# Reshaping a nanobody along the strand edge of a DUF1653 protein

The surface covered by this nanobody was a set of β-strands and adjoining loops on a DUF1653 domain-containing protein from Succinivibrio. It offered an exposed strand edge, flanked by acidic and hydrophobic side chains.

Target sequence: MNRELPKEWEVWKHFKGVDYTIICIGHHSETGEKMVVYAKTKYIQLGDDDIDISWEGEPCIKPLKMFMSEVDHVKYPDVKQKYRFEKFEMVEE

Starting nanobody: QVQLVESGGGLVQPGRSLRLSCAASGYGFGFGYMAWYRQAPGKQRELVASITALGKIDYADSVKGRFTISRDNGKNTVYLQMNSLKPEDTAVYYCNVGAGEYWGQGTQVTVSS

Predicted structure:
């Protein structure tokens, strides 16, 4: 079962608890391997219940297959998250 | 350092259009919130339009239907398309990113016969 690919400005939660914002998807110039570029999310309070995001810091780069892969639960048995990165969806009420 | 470069202002006749641009640059930053404010002589600075990373857009009532805010994430740039301009739109227009954290120097828009 394929999950949807990361898209620019989506927030994805790493299984160690850090939120990351997707900057872009590119490819390795020699091998053609797809690469995800992302950085730590900074949350911006706009009003009482309005939140937006920015990102800051040196971007991280990871092969797409590794970005989309499952947590090694043998190594991390207490982690409940199935995937190393899971899309964070903000629910409006 | 974050730098904001505004462009597109000028003198135009009523009913005409202008397109403002604001390019934000700075290593290690990406801004979700981008906005345009304006300040006419003797008045307080007011919000004209804003856009968030999540796609929420707000307009001042006085510009709804005439102005359109948009963004180009690849260029880290926000735009304001100003159609059907009125003399009341005359002001210095300021780009704001980071929810008030960074401001441009302003670009003059004058709408006059």

Nothing here was measured experimentally; all structures and binding effects were computational predictions. Residues are numbered sequentially along each chain, without an antibody numbering scheme.

In the starting model, the binder's CDR1 loop lay along the strand edge, where Gly28, Gly30 and Gly32 made backbone-to-backbone hydrogen bonds with target Gly57, Trp55 and Ile53, respectively. CDR2 sat against target Trp9, Asp50 and Asp52. Each mutant was built from, and compared with, the best design so far, called the parent.

## 1. G28F, T52F, A53L

The predicted binding call for G28F, T52F and A53L was a gain. In CDR1, Phe28 kept the backbone bond to target Gly57 and laid its ring against Gly57, Glu58 and Pro59. In CDR2, Thr52 had rested only on target Asp52, whereas Phe52 also reached Leu46 and Asp50. Binder Leu53 kept alanine's contacts with target Trp9, Asp52 and Ile53.

Nearby, binder Phe31, Tyr33 and Ala99 picked up contacts with target Ser54, Asp52 and Leu46, respectively, while binder Phe29 eased off target Glu56. The larger side chains probably helped by burying more surface. This mutant became the parent.

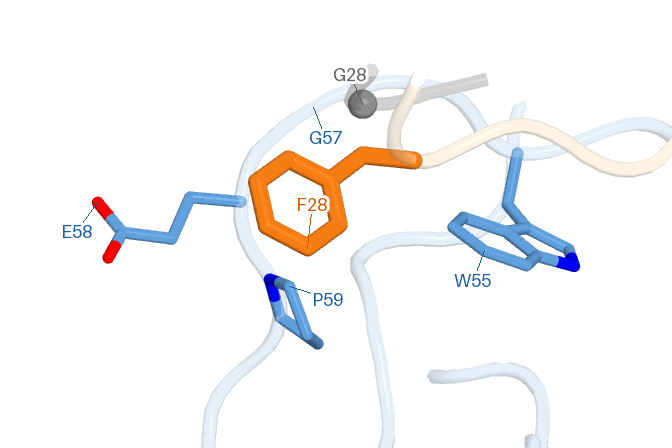
G28F beside target Trp55, Gly57, Glu58 and Pro59, with the old side chain gray, the new one orange and target residues blue. Here and below, any dashes link polar atoms that lie close in one sampled model; the text counts only contacts that most of the models share.

## 2. F28E, F52L

Following F28E and F52L, the binder was expected to bind far less tightly. No reliable pose emerged, so its new contacts were unknown. The changes removed the rings lying on target Pro59 and Leu46, and a glutamate near target Glu58 may have added repulsion. The parent was kept.

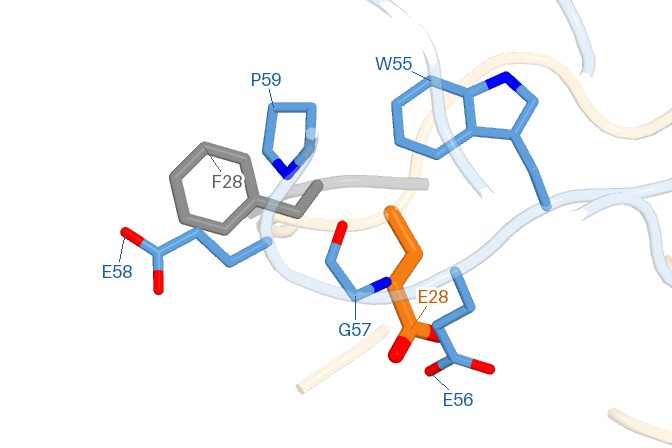
F28E laid onto the parent's pose, near target Glu56, Glu58 and Pro59.

## 3. F29L, G32R, E101T

The thing to know about F29L, G32R and E101T was that they greatly weakened the modelled interaction. The mutant could not be placed with confidence and was dropped. Binder Phe29 had only grazed the target, but Gly32 had paired with target Ile53, and Glu101 in CDR3 had formed a salt bridge with target Lys42. Arginine may have crowded the paired backbones, and threonine could not supply the lost charge.

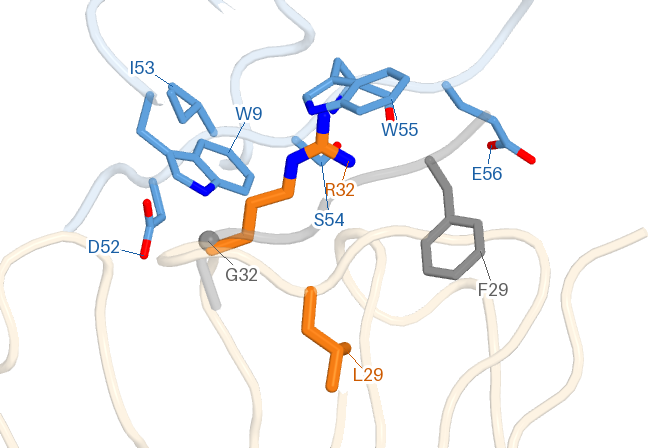
G32R and F29L laid onto the parent's pose, with target Trp9 and Asp52 through Glu56.

## 4. Y33G, F52Y

Predicted affinity for the Y33G, F52Y mutant went down. Binder Gly33 kept a backbone hydrogen bond to target Asp52 but lost tyrosine's packing against Leu46 and Asp52. Binder Tyr52 touched target Leu46 alone, giving up Asp50 and Asp52.

The hydrogen bond from binder Leu53 to target Asp52 also disappeared, as did binder Ala99's contact with target Leu46. Thinner packing across this patch was the likely cost, and neither change was kept.

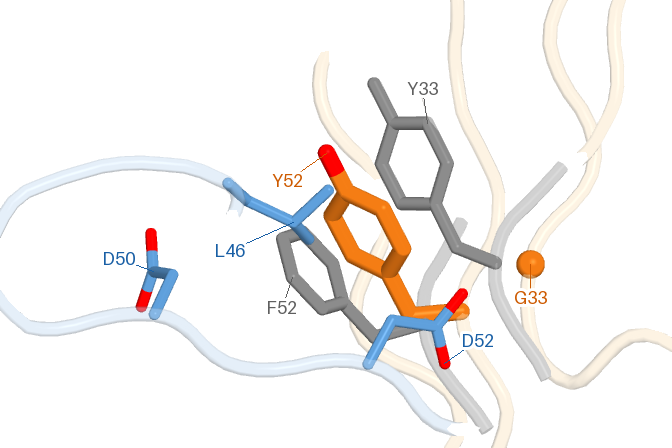
F52Y and Y33G with target Leu46, Asp50 and Asp52.

## 5. G32R, Y102D

The G32R, Y102D mutant was predicted to associate far less readily than the parent, which stayed in place. There was no dependable pose to inspect. Binder Tyr102 in CDR3 had leaned on target Glu56 and hydrogen-bonded to it, so aspartate would bring like charges together. Arginine at binder position 32 again risked obstructing the strand pairing.

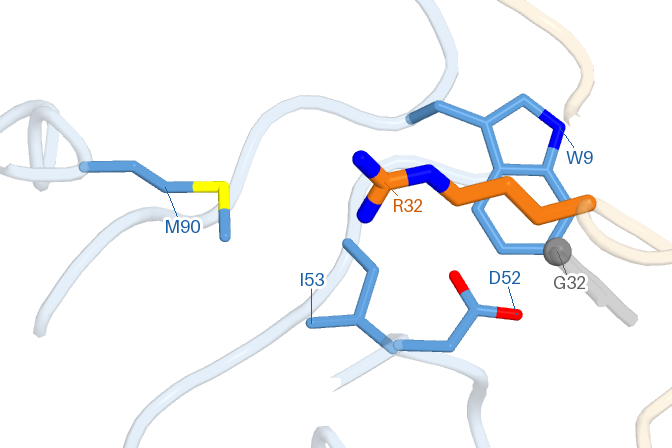
G32R with target Trp9, Asp52, Ile53 and Met90.

## 6. F29L, F31H, Y102N

Binding-wise, the F29L, F31H, Y102N mutant was badly impaired in the prediction. It found no convincing pose and was set aside. Besides altering the lightly engaged binder Phe29, it put a more polar ring where Phe31 had met target Ser54 and removed the tyrosine from target Glu56. Lost aromatic packing was a plausible cause.

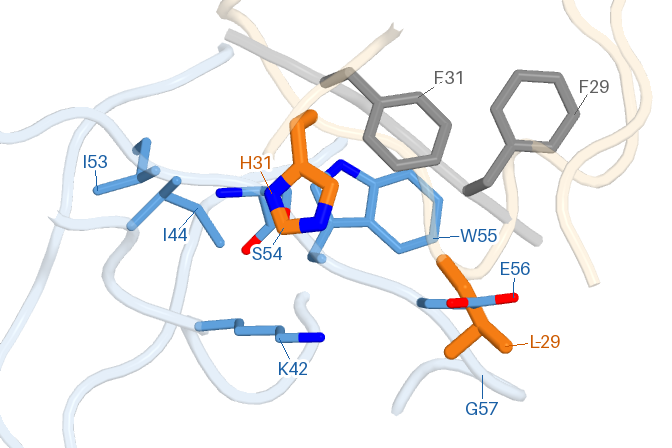
F31H and F29L laid onto the parent's pose, near target Ser54, Trp55 and Glu56.

## 7. F31E, L53N

For F31E with L53N, the computed verdict was a large loss. The binder's placement became uncertain, and the parent stood. Binder Phe31 had covered target Ser54, while Leu53 had nestled against target Trp9 and Ile53. Both replacements were polar, and such groups are costly to bury without hydrogen-bonding partners, which may explain the result.

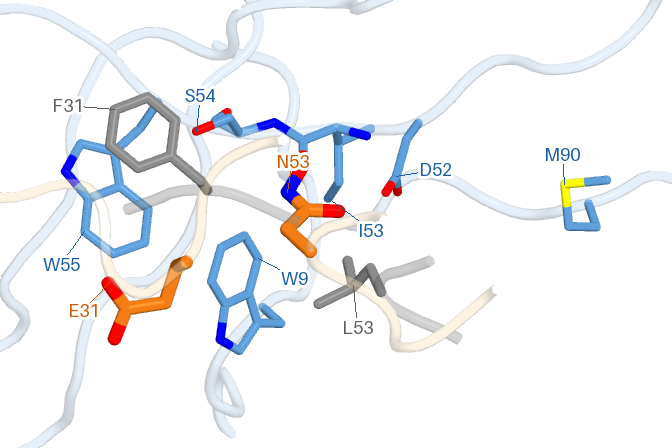
L53N and F31E with target Trp9, Ile53 and Ser54.

## 8. F31L, Y33H

After F31L and Y33H, the nanobody was predicted to hold the target much less tightly. Even these moderate substitutions left no trustworthy pose, and both were discarded. Leucine may have fitted target Ser54 less well than a flat ring did, while histidine offered less surface than tyrosine to target Leu46 and Asp52.

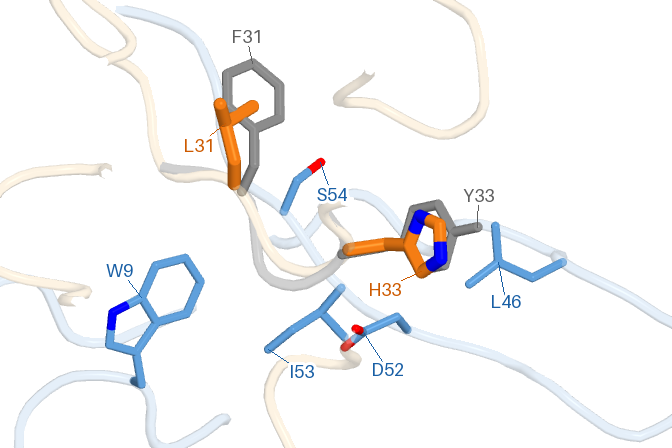
Y33H and F31L with target Leu46, Asp52 and Ser54.

## 9. F31L, E101I

Together, F31L and E101I sharply weakened the predicted interaction. The bound arrangement was unresolved, and the parent remained. Binder Glu101 had sat near the like-charged target Glu56, so isoleucine might have relieved some repulsion. Any relief was apparently outweighed by losing the salt bridge to target Lys42, the ring on target Ser54, or both.

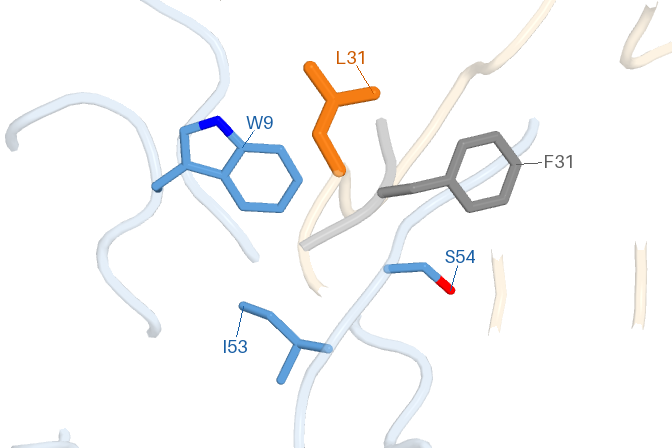
F31L laid onto the parent's pose, with target Trp9, Ile53 and Ser54.

## 10. F28G, G30R, L53M

Computed affinity fell steeply with F28G, G30R and L53M. Without a credible pose, the cause could only be inferred. The binder lost its ring on target Pro59, gained a bulky residue where Gly30 had paired with target Trp55, and offered a more flexible side chain to target Trp9. None of these changes went forward.

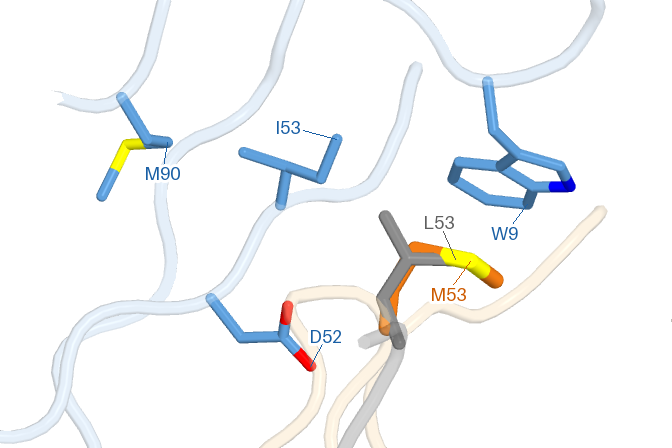
L53M with target Trp9, Asp52, Ile53 and Met90.

## 11. G30S, Y33R

Carrying G30S and Y33R, the binder was expected to associate much less readily. It could not be positioned reliably and was passed over. Arginine might seem suited to target Asp52, but it replaced a ring that also covered target Leu46. Even serine may have been too large where binder Gly30 met target Trp55.

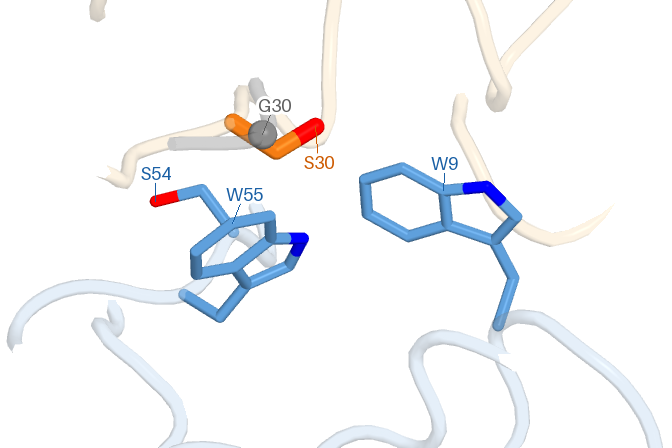
G30S with target Trp9, Ser54 and Trp55.

## 12. Y33F, L54F

Modelled binding was impaired by Y33F and L54F. Binder Phe33 still lay against target Leu46 and Asp52, but the hydrogen bond to Asp52 was gone. In CDR2, Leu54 had contacted target Glu92, whereas Phe54 merely brushed target Trp9. Either loss could have contributed, and the parent was retained.

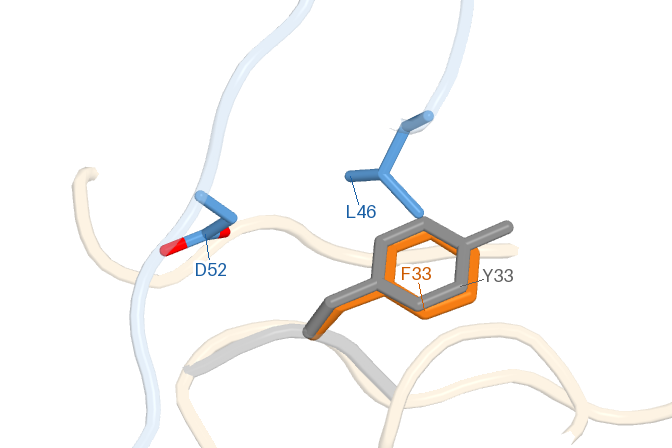
Y33F with target Leu46 and Asp52.

## 13. K56N, Y102N

The binding call for K56N and Y102N was a large predicted loss. No well-defined complex resulted, and the mutant was dropped. Binder Lys56 in CDR2 had formed a salt bridge with target Asp50, and Tyr102 had engaged target Glu56. Short, neutral asparagine was unlikely to reproduce either interaction.

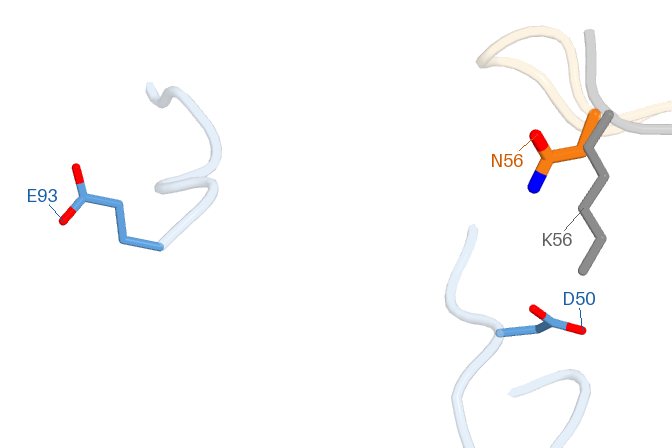
K56N with target Asp50 and Glu93.

## 14. G32M, E101S

With G32M and E101S, the binder was computed to bind far less tightly. Its pose was indeterminate, and the parent carried on. As in mutant 3, a side chain appeared where binder Gly32 had paired with target Ile53, and the charge facing target Lys42 vanished. Crowding and the missing salt bridge both remained possible explanations.

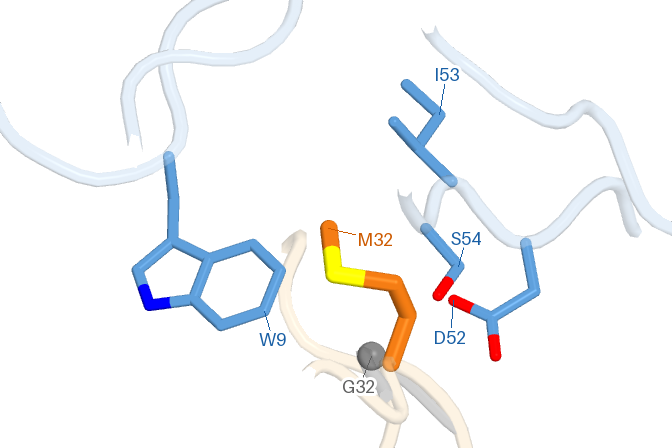
G32M with target Trp9, Asp52, Ile53 and Ser54.

## 15. F28G, F52T

The reversions F28G and F52T greatly weakened the computed interaction and were not kept. Binder Gly28 still bonded to target Gly57 but no longer covered that loop, and Thr52 touched only target Asp52. The contacts that binder Phe31, Tyr33 and Ala99 had gained in mutant 1 also went.

Because binder Leu53 stayed, this comparison showed that the phenylalanines mattered as a pair, without separating their contributions.

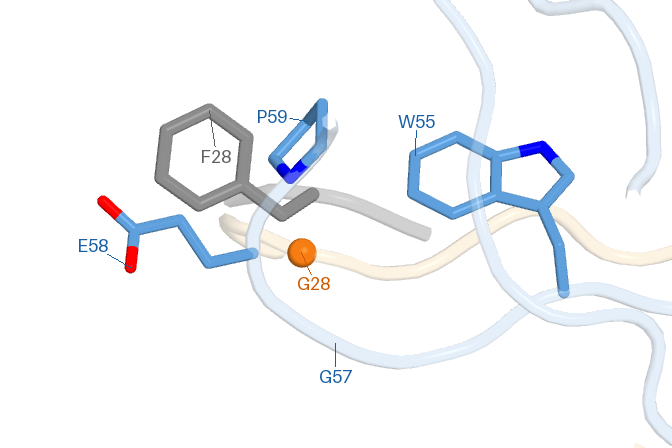
F28G with target Trp55, Gly57, Glu58 and Pro59.

## 16. F28Q, G32S

Predicted affinity for the F28Q, G32S mutant dropped a long way. The model gave no secure placement, leaving the parent unchanged. Glutamine probably matched target Pro59 less well than an aromatic ring, and serine may have disturbed the close backbone approach to target Ile53.

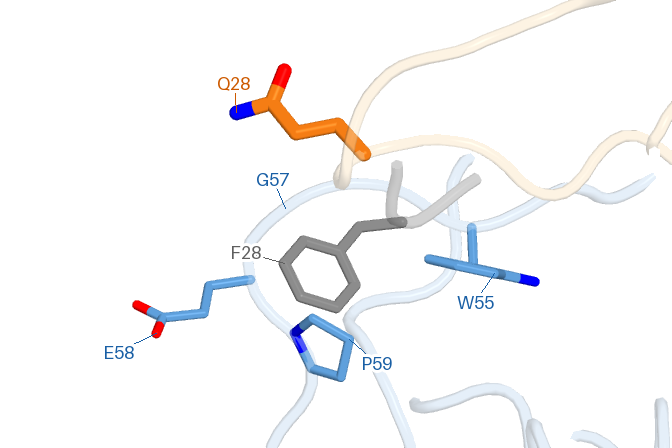
F28Q with target Trp55, Gly57, Glu58 and Pro59.

## 17. F52R, L54N

The F52R, L54N mutant was predicted to associate more readily than the parent. Binder Arg52 kept phenylalanine's contact with target Leu46 and formed a salt bridge with target Asp50. Binder Asn54 had no consistent contact, where leucine had touched target Glu92.

The gain came despite the loss of binder Lys56's bridge to target Asp50, Tyr33's hydrogen bond to target Asp52 and Ala99's packing on target Leu46. Arginine's hydrocarbon stem and charged tip plausibly suited this mixed patch, although its effect was not isolated. This mutant became the parent.

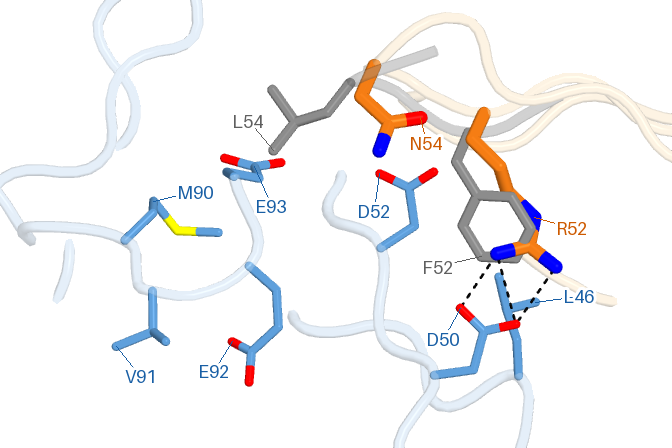
F52R and L54N with target Leu46, Asp50, Asp52 and Glu92.

## 18. F29S, R52K

Binding-wise, the F29S, R52K mutant was improved in the prediction. Binder Lys52 made the same contacts as arginine, with target Leu46 and Asp50, so these did not explain the difference. Binder Ser29 settled against target Glu56, which phenylalanine had only skimmed.

Framework Val2 also reached target Glu56, binder Tyr27 met target Gly57, and binder Phe28 added target Trp55. The smaller serine may have let CDR1 sit closer. Both changes were kept.

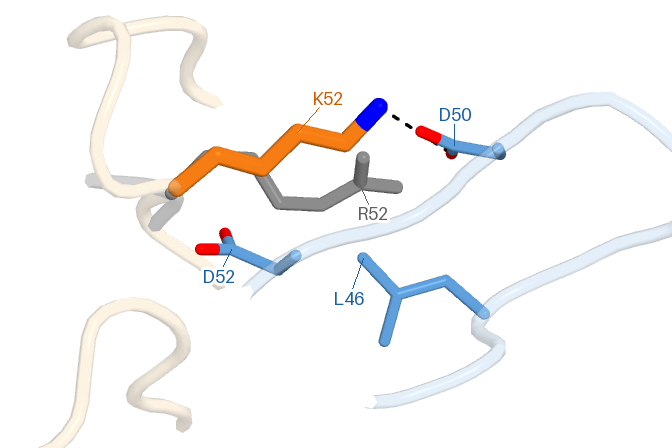
R52K with target Leu46, Asp50 and Asp52.

## What this target wants from a binder

Mutant 18 was the best design overall, differing from the start by G28F, F29S, T52K, A53L and L54N. Its predicted binding was far better than the starting nanobody's, with moderate confidence in the modelled interface.

Final sequence: QVQLVESGGGLVQPGRSLRLSCAASGYFSGFGYMAWYRQAPGKQRELVASIKLNGKIDYADSVKGRFTISRDNGKNTVYLQMNSLKPEDTAVYYCNVGAGEYWGQGTQVTVSS

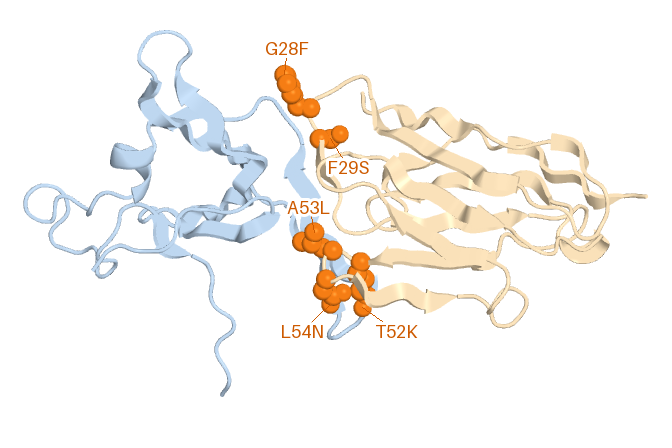
The final complex, with the target pale blue, the binder pale orange and side chains that differ from the start as orange spheres.

Every mutant combined changes, so preferences at single positions are inferences. The predictions favored a CDR1 paired with the target's strand edge through the backbone of binder positions 28, 30 and 32, with glycine at 30 and 32. Around that pairing they favored aromatic rings: Phe28 on the target's Trp55 and Gly57–Pro59 loop, Phe31 on its Ser54, and Tyr33 on its Leu46 and Asp52. A small serine served at binder position 29.

In CDR2, the best-predicted designs had a long, positive side chain at position 52, spanning target Leu46 and Asp50, and a hydrophobic Leu53 against target Trp9 and Ile53. Binder position 54 needed no steady contact. In CDR3, they retained Glu101 opposite target Lys42 and Tyr102 against target Glu56.

The predictions disfavored combinations that added side chains at binder positions 30 or 32, replaced the rings at 28, 31, 33 or 102, removed the charge at 101, or brought new acidic residues to this already acidic surface.